Interviewer: The target is nicotinamide-nucleotide amidase from Sphingobacterium, and the binder is a nanobody.

Target sequence: MKRKIDEPAMHRCGEYLAERGLKLMCAESMTAGFLSSTWALEVCSGNYYLGSIVCYDDSIKKNLLGIPQSILDAHTAESIETTLALVEGLEKLVADADVYVAVTGLAFDSPNPNQHRPVGTVYYVFSYRGKRKVFEKHFEGNAGAILIQTCNSIYADLYKWIQQFN

Starting nanobody: QVQLQESGGGLVQAGGSLRLSCAVSGSTFSAYTMGWYRQAPGKQREFVASIFPDGDTNYRDSVKGRFTISRDNAKNTVYLQMNSLKPEDTAVYYCNALRLGGDPGKPYNDYWGQGTQVTVSS

In silico complex, binder last:
Amino acid sequence: MKRKIDEPAMHRCGEYLAERGLKLMCAESMTAGFLSSTWALEVCSGNYYLGSIVCYDDSIKKNLLGIPQSILDAHTAESIETTLALVEGLEKLVADADVYVAVTGLAFDSPNPNQHRPVGTVYYVFSYRGKRKVFEKHFEGNAGAILIQTCNSIYADLYKWIQQFN
Amino acid sequence: QVQLQESGGGLVQAGGSLRLSCAVSGSTFSAYTMGWYRQAPGKQREFVASIFPDGDTNYRDSVKGRFTISRDNAKNTVYLQMNSLKPEDTAVYYCNALRLGGDPGKPYNDYWGQGTQVTVSS
């Protein structure tokens, strides 16, 4: 289990986006700016990376990204439905991006009795010109290890997924 | 209205094998990511293995190489072949069916079975 950013995977994904002139925008809950920071470390990032919205608290999901309270109540903040809604909110807020990524997940055990997923469950969603892909991942280790694995998984999956359309 | 029924649990000696099955009814099996989770008494539920609609698999590190998840879309059934069992594998094993929506009008679906007991004696 790696405890560091996979720089080759990050660079392959970033270089691919840069070479095709694709603009990337992200929404982060669980990763809380960590994904943003790692995109910014990639040498090509100035050519593709627009930025991230850190929507850690539910109030930010609602007020900035327009997530209905009914979704949060029905599905919790760490769910496919919430993660899809974050992508939809990003698309409306920053319409000029090409690629959107949203991520939620459990870095700590949830006190919510309606959350049946264990620590290390991560959801992320990609969107590219109306095409969407939903992921559920399972990572082991402490919170830091989960965040690092989440970022590495996103680099690899986005690189693999986006090639299907270009 | 998806129903999940696990079977194949039981008592086995350490080093032995069991094969768990989970039969799925009431929906399109091929659209679901199927998973196995386990929970030992007094512990939190933990992920064991999953298999996506496209056949890709994921495993918890402690079971990788010993457990194999597979699916039979013709029988609407997911399997967990458990080899080289250890006392630490003792738990109730739960089947999960997860529909990873993403298209308008297709709701998220998350269904759980009632579980099957696996006990590994030393």

Where do they meet?

Designer: The site spans the target's helical residues I80, E81 and L84, strand residues V134, E136 and H138, and loops bearing D109, R117 and E140. Numbering is sequential along each chain. All structures and binding outcomes here are computed predictions, not measurements.

In the binder's CDR3 loop, L98 and L100 rest against target I80, while N96 hydrogen-bonds to target R117 and D110 forms a salt bridge with it. The binder's framework covers the target's H138 and nearby loops.

Interviewer: Call the best design at any point the parent. What does mutating the binder with L98I+R99K+Y108K do?

Designer: This candidate scores far below the parent. Binder L98 originally lies against target I80 and E136, while R99 grazes target I80 and Y108 grazes target H75 and E81. The candidate cannot be placed reliably, so its contacts offer no explanation.

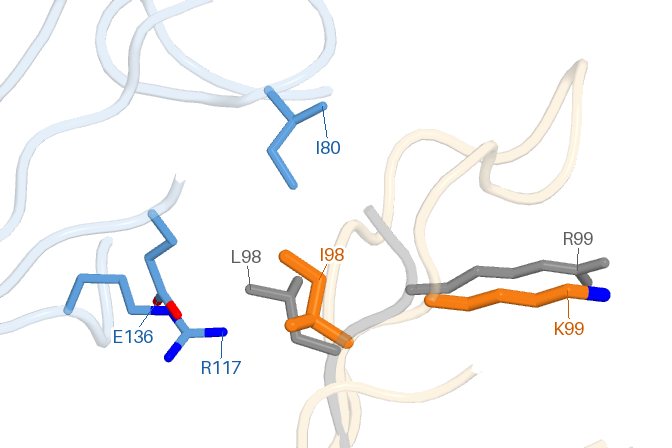
L98I and R99K overlaid on the parent's pose by target I80, R117 and E136, with old side chains gray, new ones orange and target residues blue. Here and below, any dashes link polar atoms that lie close in one sampled model; only those that persist from model to model count as bonds in the text.

Interviewer: And N96W+L100S+Y108R?

Designer: Predicted affinity falls sharply, and no dependable pose emerges. Bulky tryptophan replaces a hydrogen-bond partner of target R117, and serine offers little to cover target I80 and V134. Either could matter, as could the new charge at binder position 108.

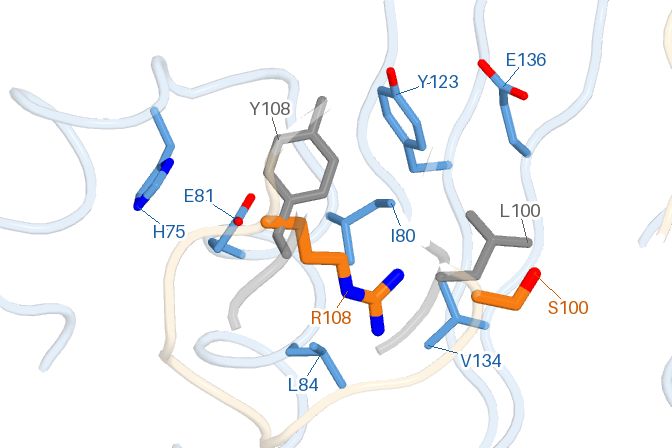
Y108R and L100S on the parent's pose, with target I80, E81 and V134.

Interviewer: What about L100F+G102S+D110A?

Designer: The calculation strongly disfavors it and leaves its placement uncertain. Alanine cannot keep the salt bridge to target R117, and a rigid phenylalanine may fit target I80 and V134 less well than leucine.

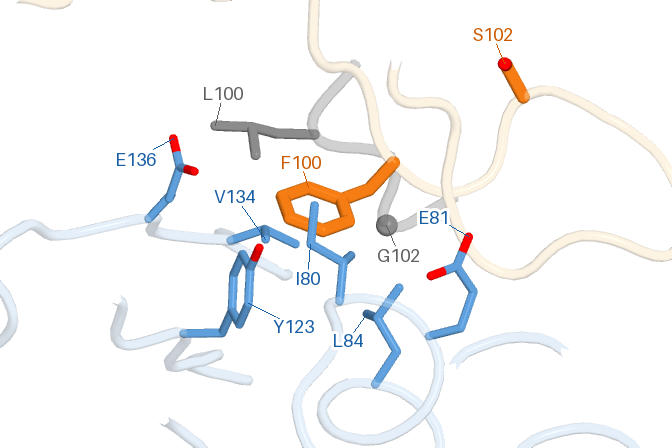
L100F and G102S on the parent's pose, near target I80, L84 and V134.

Interviewer: How does N96R+L98D+G102S fare?

Designer: It is expected to reduce affinity greatly. There is no trustworthy pose, but the parent's geometry suggests repulsion: arginine would face target R117, and aspartate would sit by the target's acidic E136 and nonpolar I80.

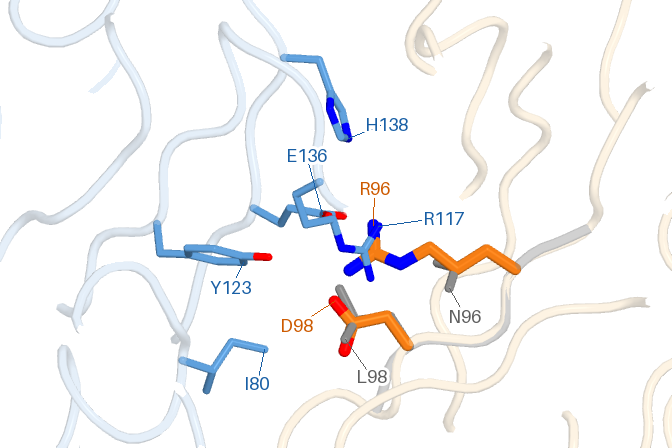
L98D and N96R on the parent's pose, beside target I80, R117 and E136.

Interviewer: What happens with F52Y+R99S+G101A?

Designer: The modelled interface improves, and this becomes the parent. In CDR2, binder F52 only brushes target E136, whereas tyrosine, with its added hydroxyl, hydrogen-bonds to that residue's backbone. Binder S99 stays marginal at target I80, and A101 gives up glycine's faint contacts with target L84 and V134. The new bond is a plausible cause, though the three mutations are not separated.

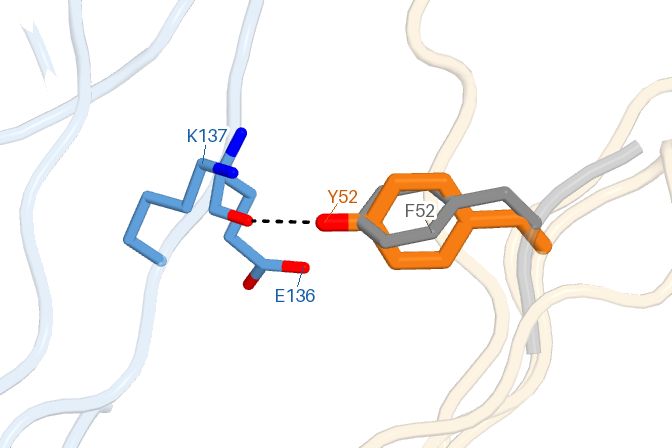
F52Y beside target E136 and K137.

Interviewer: From that parent, N96R+L98Y+S99F?

Designer: It scores far below, without a reliable binding position. Arginine again replaces the neutral partner of target R117, and two new aromatic rings may crowd the region around target I80.

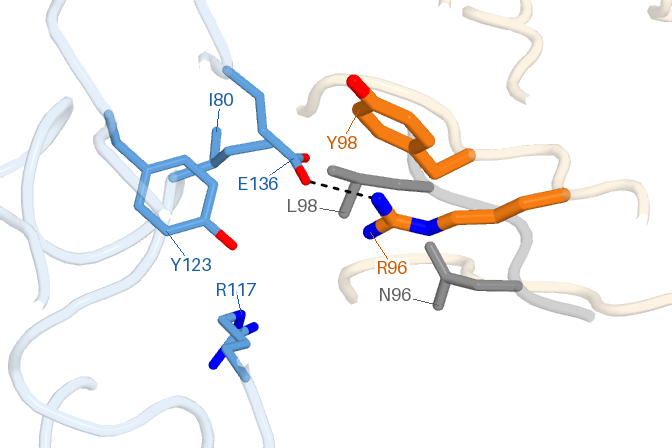
L98Y and N96R with target I80, R117 and E136.

Interviewer: And Y52R+N96K+L100Y?

Designer: Predicted affinity falls steeply, and the arrangement is unresolved. The mutations remove the tyrosine bonded to target E136, bring a positive charge toward target R117 and enlarge a side chain lying on target I80. Any of these might contribute.

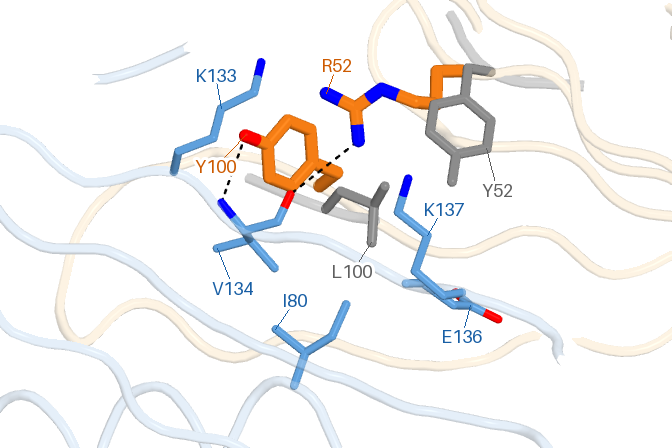
L100Y and Y52R with target I80, V134 and E136.

Interviewer: What does S50R+G102R+D110N give?

Designer: The modelled interface deteriorates severely, and the binder sits differently. Binder S50 and G102 originally skim target H138 and L84; the arginines instead form salt bridges with target E136 and E88. Binder N110 hydrogen-bonds to target E81, replacing aspartate's bridge to target R117. New charge pairs apparently do not compensate for losing the original arrangement.

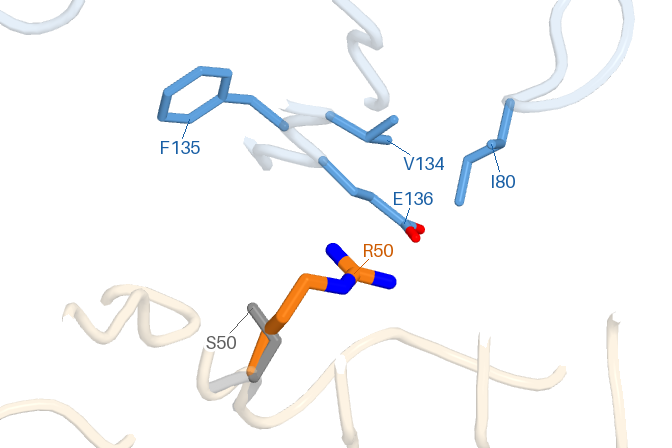
S50R near target V134 and E136, with the parent overlaid on the new pose.

Interviewer: How about N96D+L100N+Y108N?

Designer: This is heavily disfavored by the calculation. Aspartate might seem a natural partner for target R117, but no credible pose shows that pairing. The asparagines also remove nonpolar surface near target I80 and H75, so the aspartate cannot be judged alone.

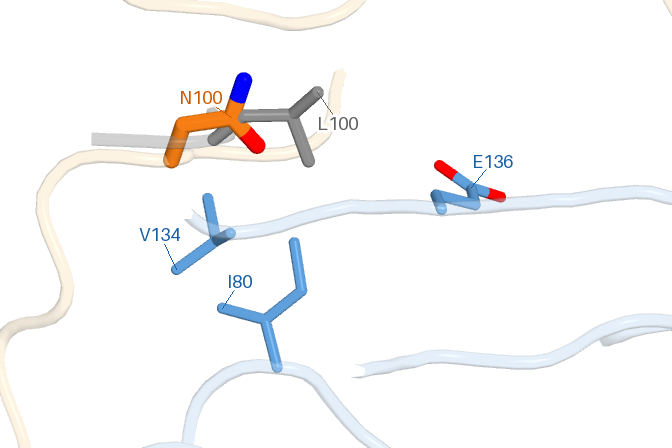
L100N beside target I80, V134 and E136.

Interviewer: And L98Y+S99V+P104V?

Designer: A large fall in affinity is predicted, with the pose in doubt. In the parent, binder S99 and P104 have little or no target contact. That casts suspicion on tyrosine replacing the leucine against target I80 and E136, although losing proline could also alter the loop.

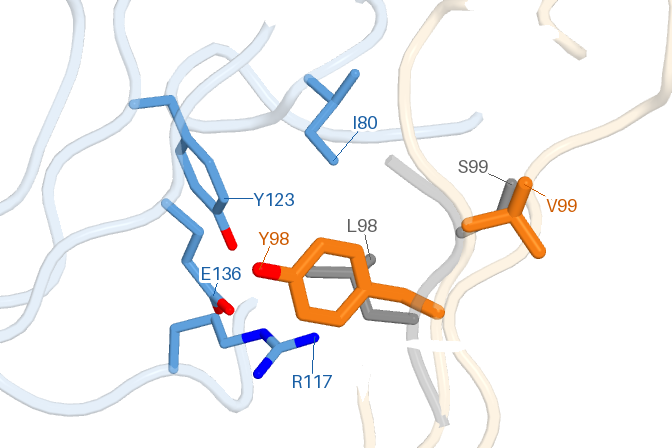
L98Y and S99V on the parent's pose, by target I80 and E136.

Interviewer: What of L100I+P104T+Y108F?

Designer: It scores below the parent. Binder L100 leans on target I80, whereas isoleucine leans on target V134. Binder position 104 still has no lasting contact, and F108 only skims target H75 and E81. Branching at position 100 may matter even when hydrophobicity is preserved.

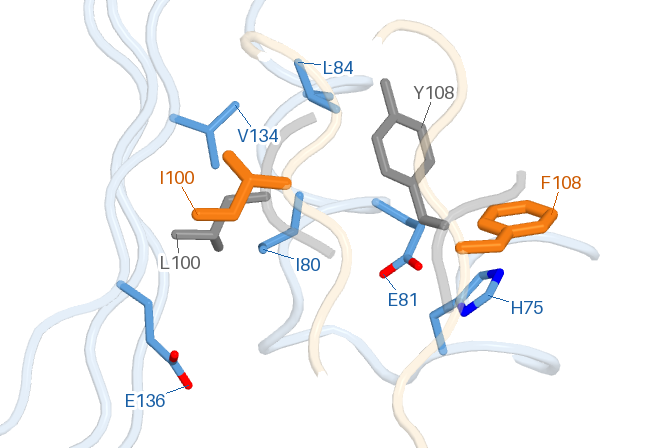
L100I and Y108F with target H75, I80, E81 and V134.

Interviewer: And Y52D+L98F+L100F?

Designer: Affinity is expected to fall substantially, and no clear pose results. Aspartate would put a negative charge near target E136 in place of tyrosine's hydrogen bond, while both leucines on target I80 become wider rings that may fit poorly.

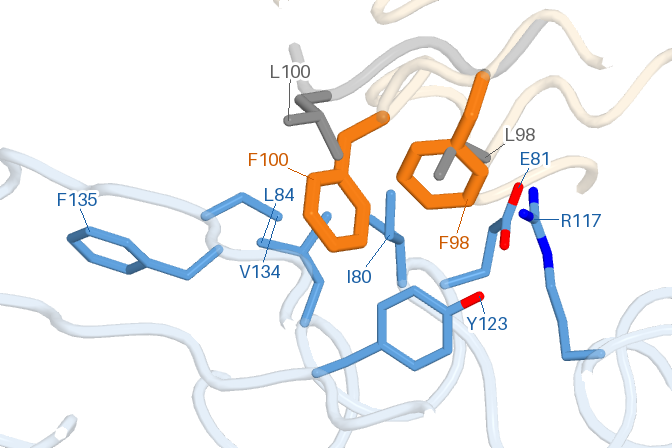
L98F and L100F on the parent's pose, near target I80, L84 and V134.

Interviewer: What comes of L98F+G102A+P104I?

Designer: It scores far below the parent and cannot be positioned with confidence. Phenylalanine may disturb the leucine's fit against target I80 and E136. Replacing the binder's glycine and proline could also reshape CDR3, though they scarcely meet the target.

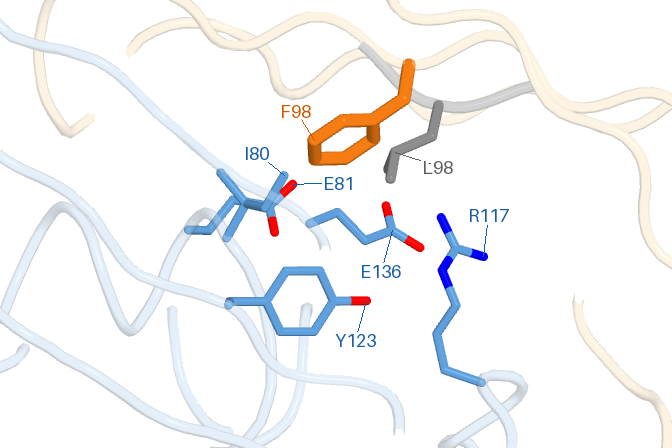
L98F among target I80, R117 and E136.

Interviewer: How does Y52N+L98I+S99M compare?

Designer: Predicted affinity rises, making this the new parent. Binder N52 loses the hydrogen bond to target E136, I98 keeps target I80 but leaves E136, and M99 remains peripheral. The gains appear elsewhere: binder L100 now meets target E136, and binder Y108 makes a backbone hydrogen bond with target E81. The loop may be settling more favorably. L98I also appears in an earlier, strongly disfavored candidate, so its company evidently matters.

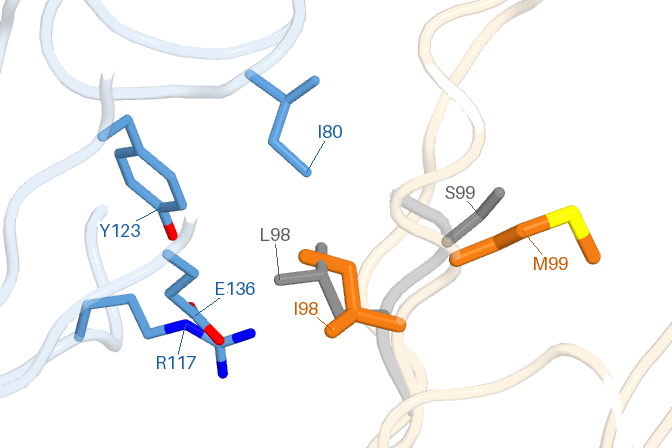
L98I and S99M with target I80, R117 and E136.

Interviewer: Building on that, I98V+N109Y+D110G?

Designer: The calculation disfavors it by a wide margin and finds no convincing pose. Glycine removes the salt bridge to target R117, valine has less reach toward target I80, and tyrosine adds bulk near target E81. The lost bridge is a likely contributor.

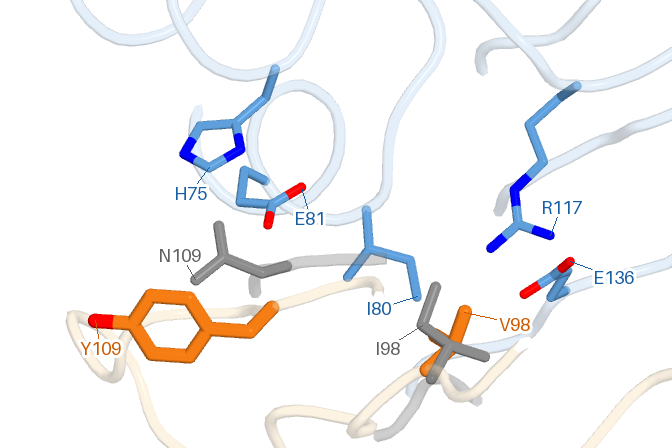
I98V and N109Y with target I80, E81 and R117.

Interviewer: And P104V+P107D+N109E?

Designer: Predicted affinity is essentially unchanged, so the parent stays. All three positions start with only glancing contacts. Binder V104 now rests on target R132, E109 makes a backbone hydrogen bond with target E81, and L100 gains target V134. However, binder D107 brings a like charge close to target E81, perhaps cancelling those gains.

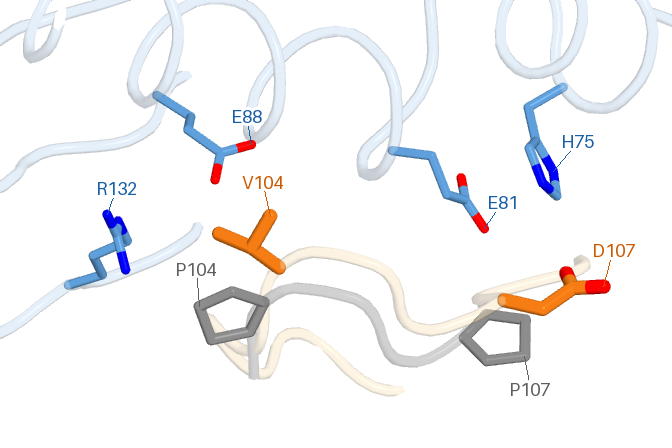
P104V and P107D near target E81, E88 and R132.

Interviewer: What about Y59N+I98Y+L100W?

Designer: The modelled interface deteriorates. Binder Y98 keeps target I80 and adds a hydrogen bond to target E81, while W100 spreads over target I80, L84 and V134 but leaves E136. Binder position 59 has no stable contact either way. Elsewhere, binder Q44 loses its hydrogen bond to target D109, and binder Y108 loses its contact with target I80 and its backbone bond with E81. The large rings may gain local contacts by displacing others.

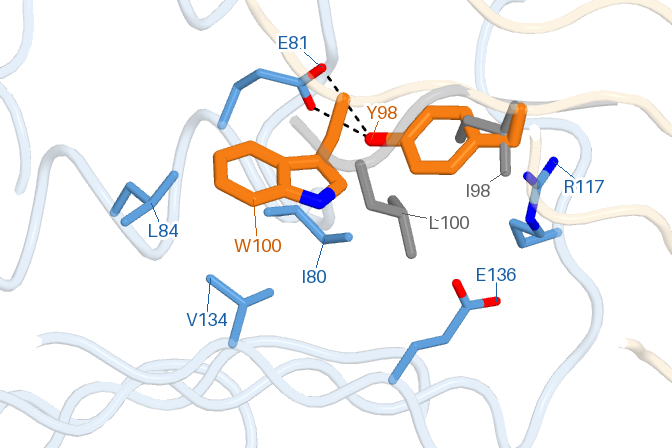
L100W and I98Y by target I80, E81, L84 and V134, with the parent overlaid on the new pose.

Interviewer: Which design comes out best overall?

Designer: The one carrying F52N+L98I+R99M+G101A relative to the start. It scores far above the starting nanobody, with moderate confidence in its predicted interface.

Final sequence: QVQLQESGGGLVQAGGSLRLSCAVSGSTFSAYTMGWYRQAPGKQREFVASINPDGDTNYRDSVKGRFTISRDNAKNTVYLQMNSLKPEDTAVYYCNAIMLAGDPGKPYNDYWGQGTQVTVSS

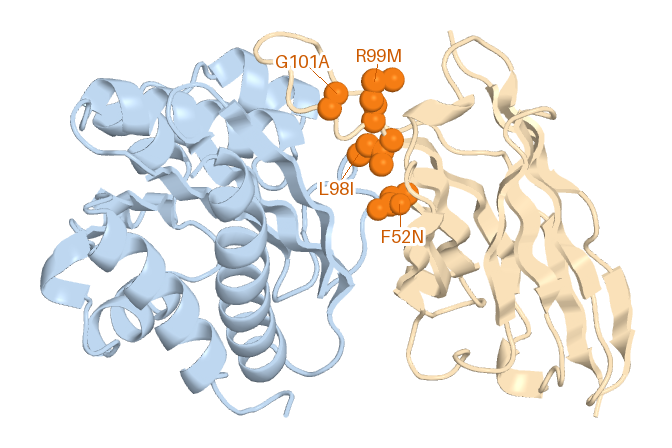
The final complex, with the target pale blue, the binder pale orange and side chains that differ from the start as orange spheres.

Interviewer: So what does this target want from a binder?

Designer: The predictions favor medium-sized aliphatic side chains against target I80, here binder I98 and L100, with binder Y108 lying across target I80, E81 and L84. At target R117 they favor the binder's neutral N96 for a hydrogen bond and acidic D110 for a salt bridge. Every candidate changing either scores far lower, though always alongside other mutations.

The framework contacts go unvaried: binder Y37, F47 and W112 supply aromatic surface around target H116, R117, P118 and H138, binder Q44 bonds to target D109, and binder R60 and D61 meet target E140. Binder positions 52 and 99 accept quite different side chains.

The predictions argue against positive charge facing target R117, added negative charge beside target E136, and aromatic or small polar replacements at binder positions 98 and 100. Extra contacts appear to be worth little when they cost the existing ones around target I80 and R117.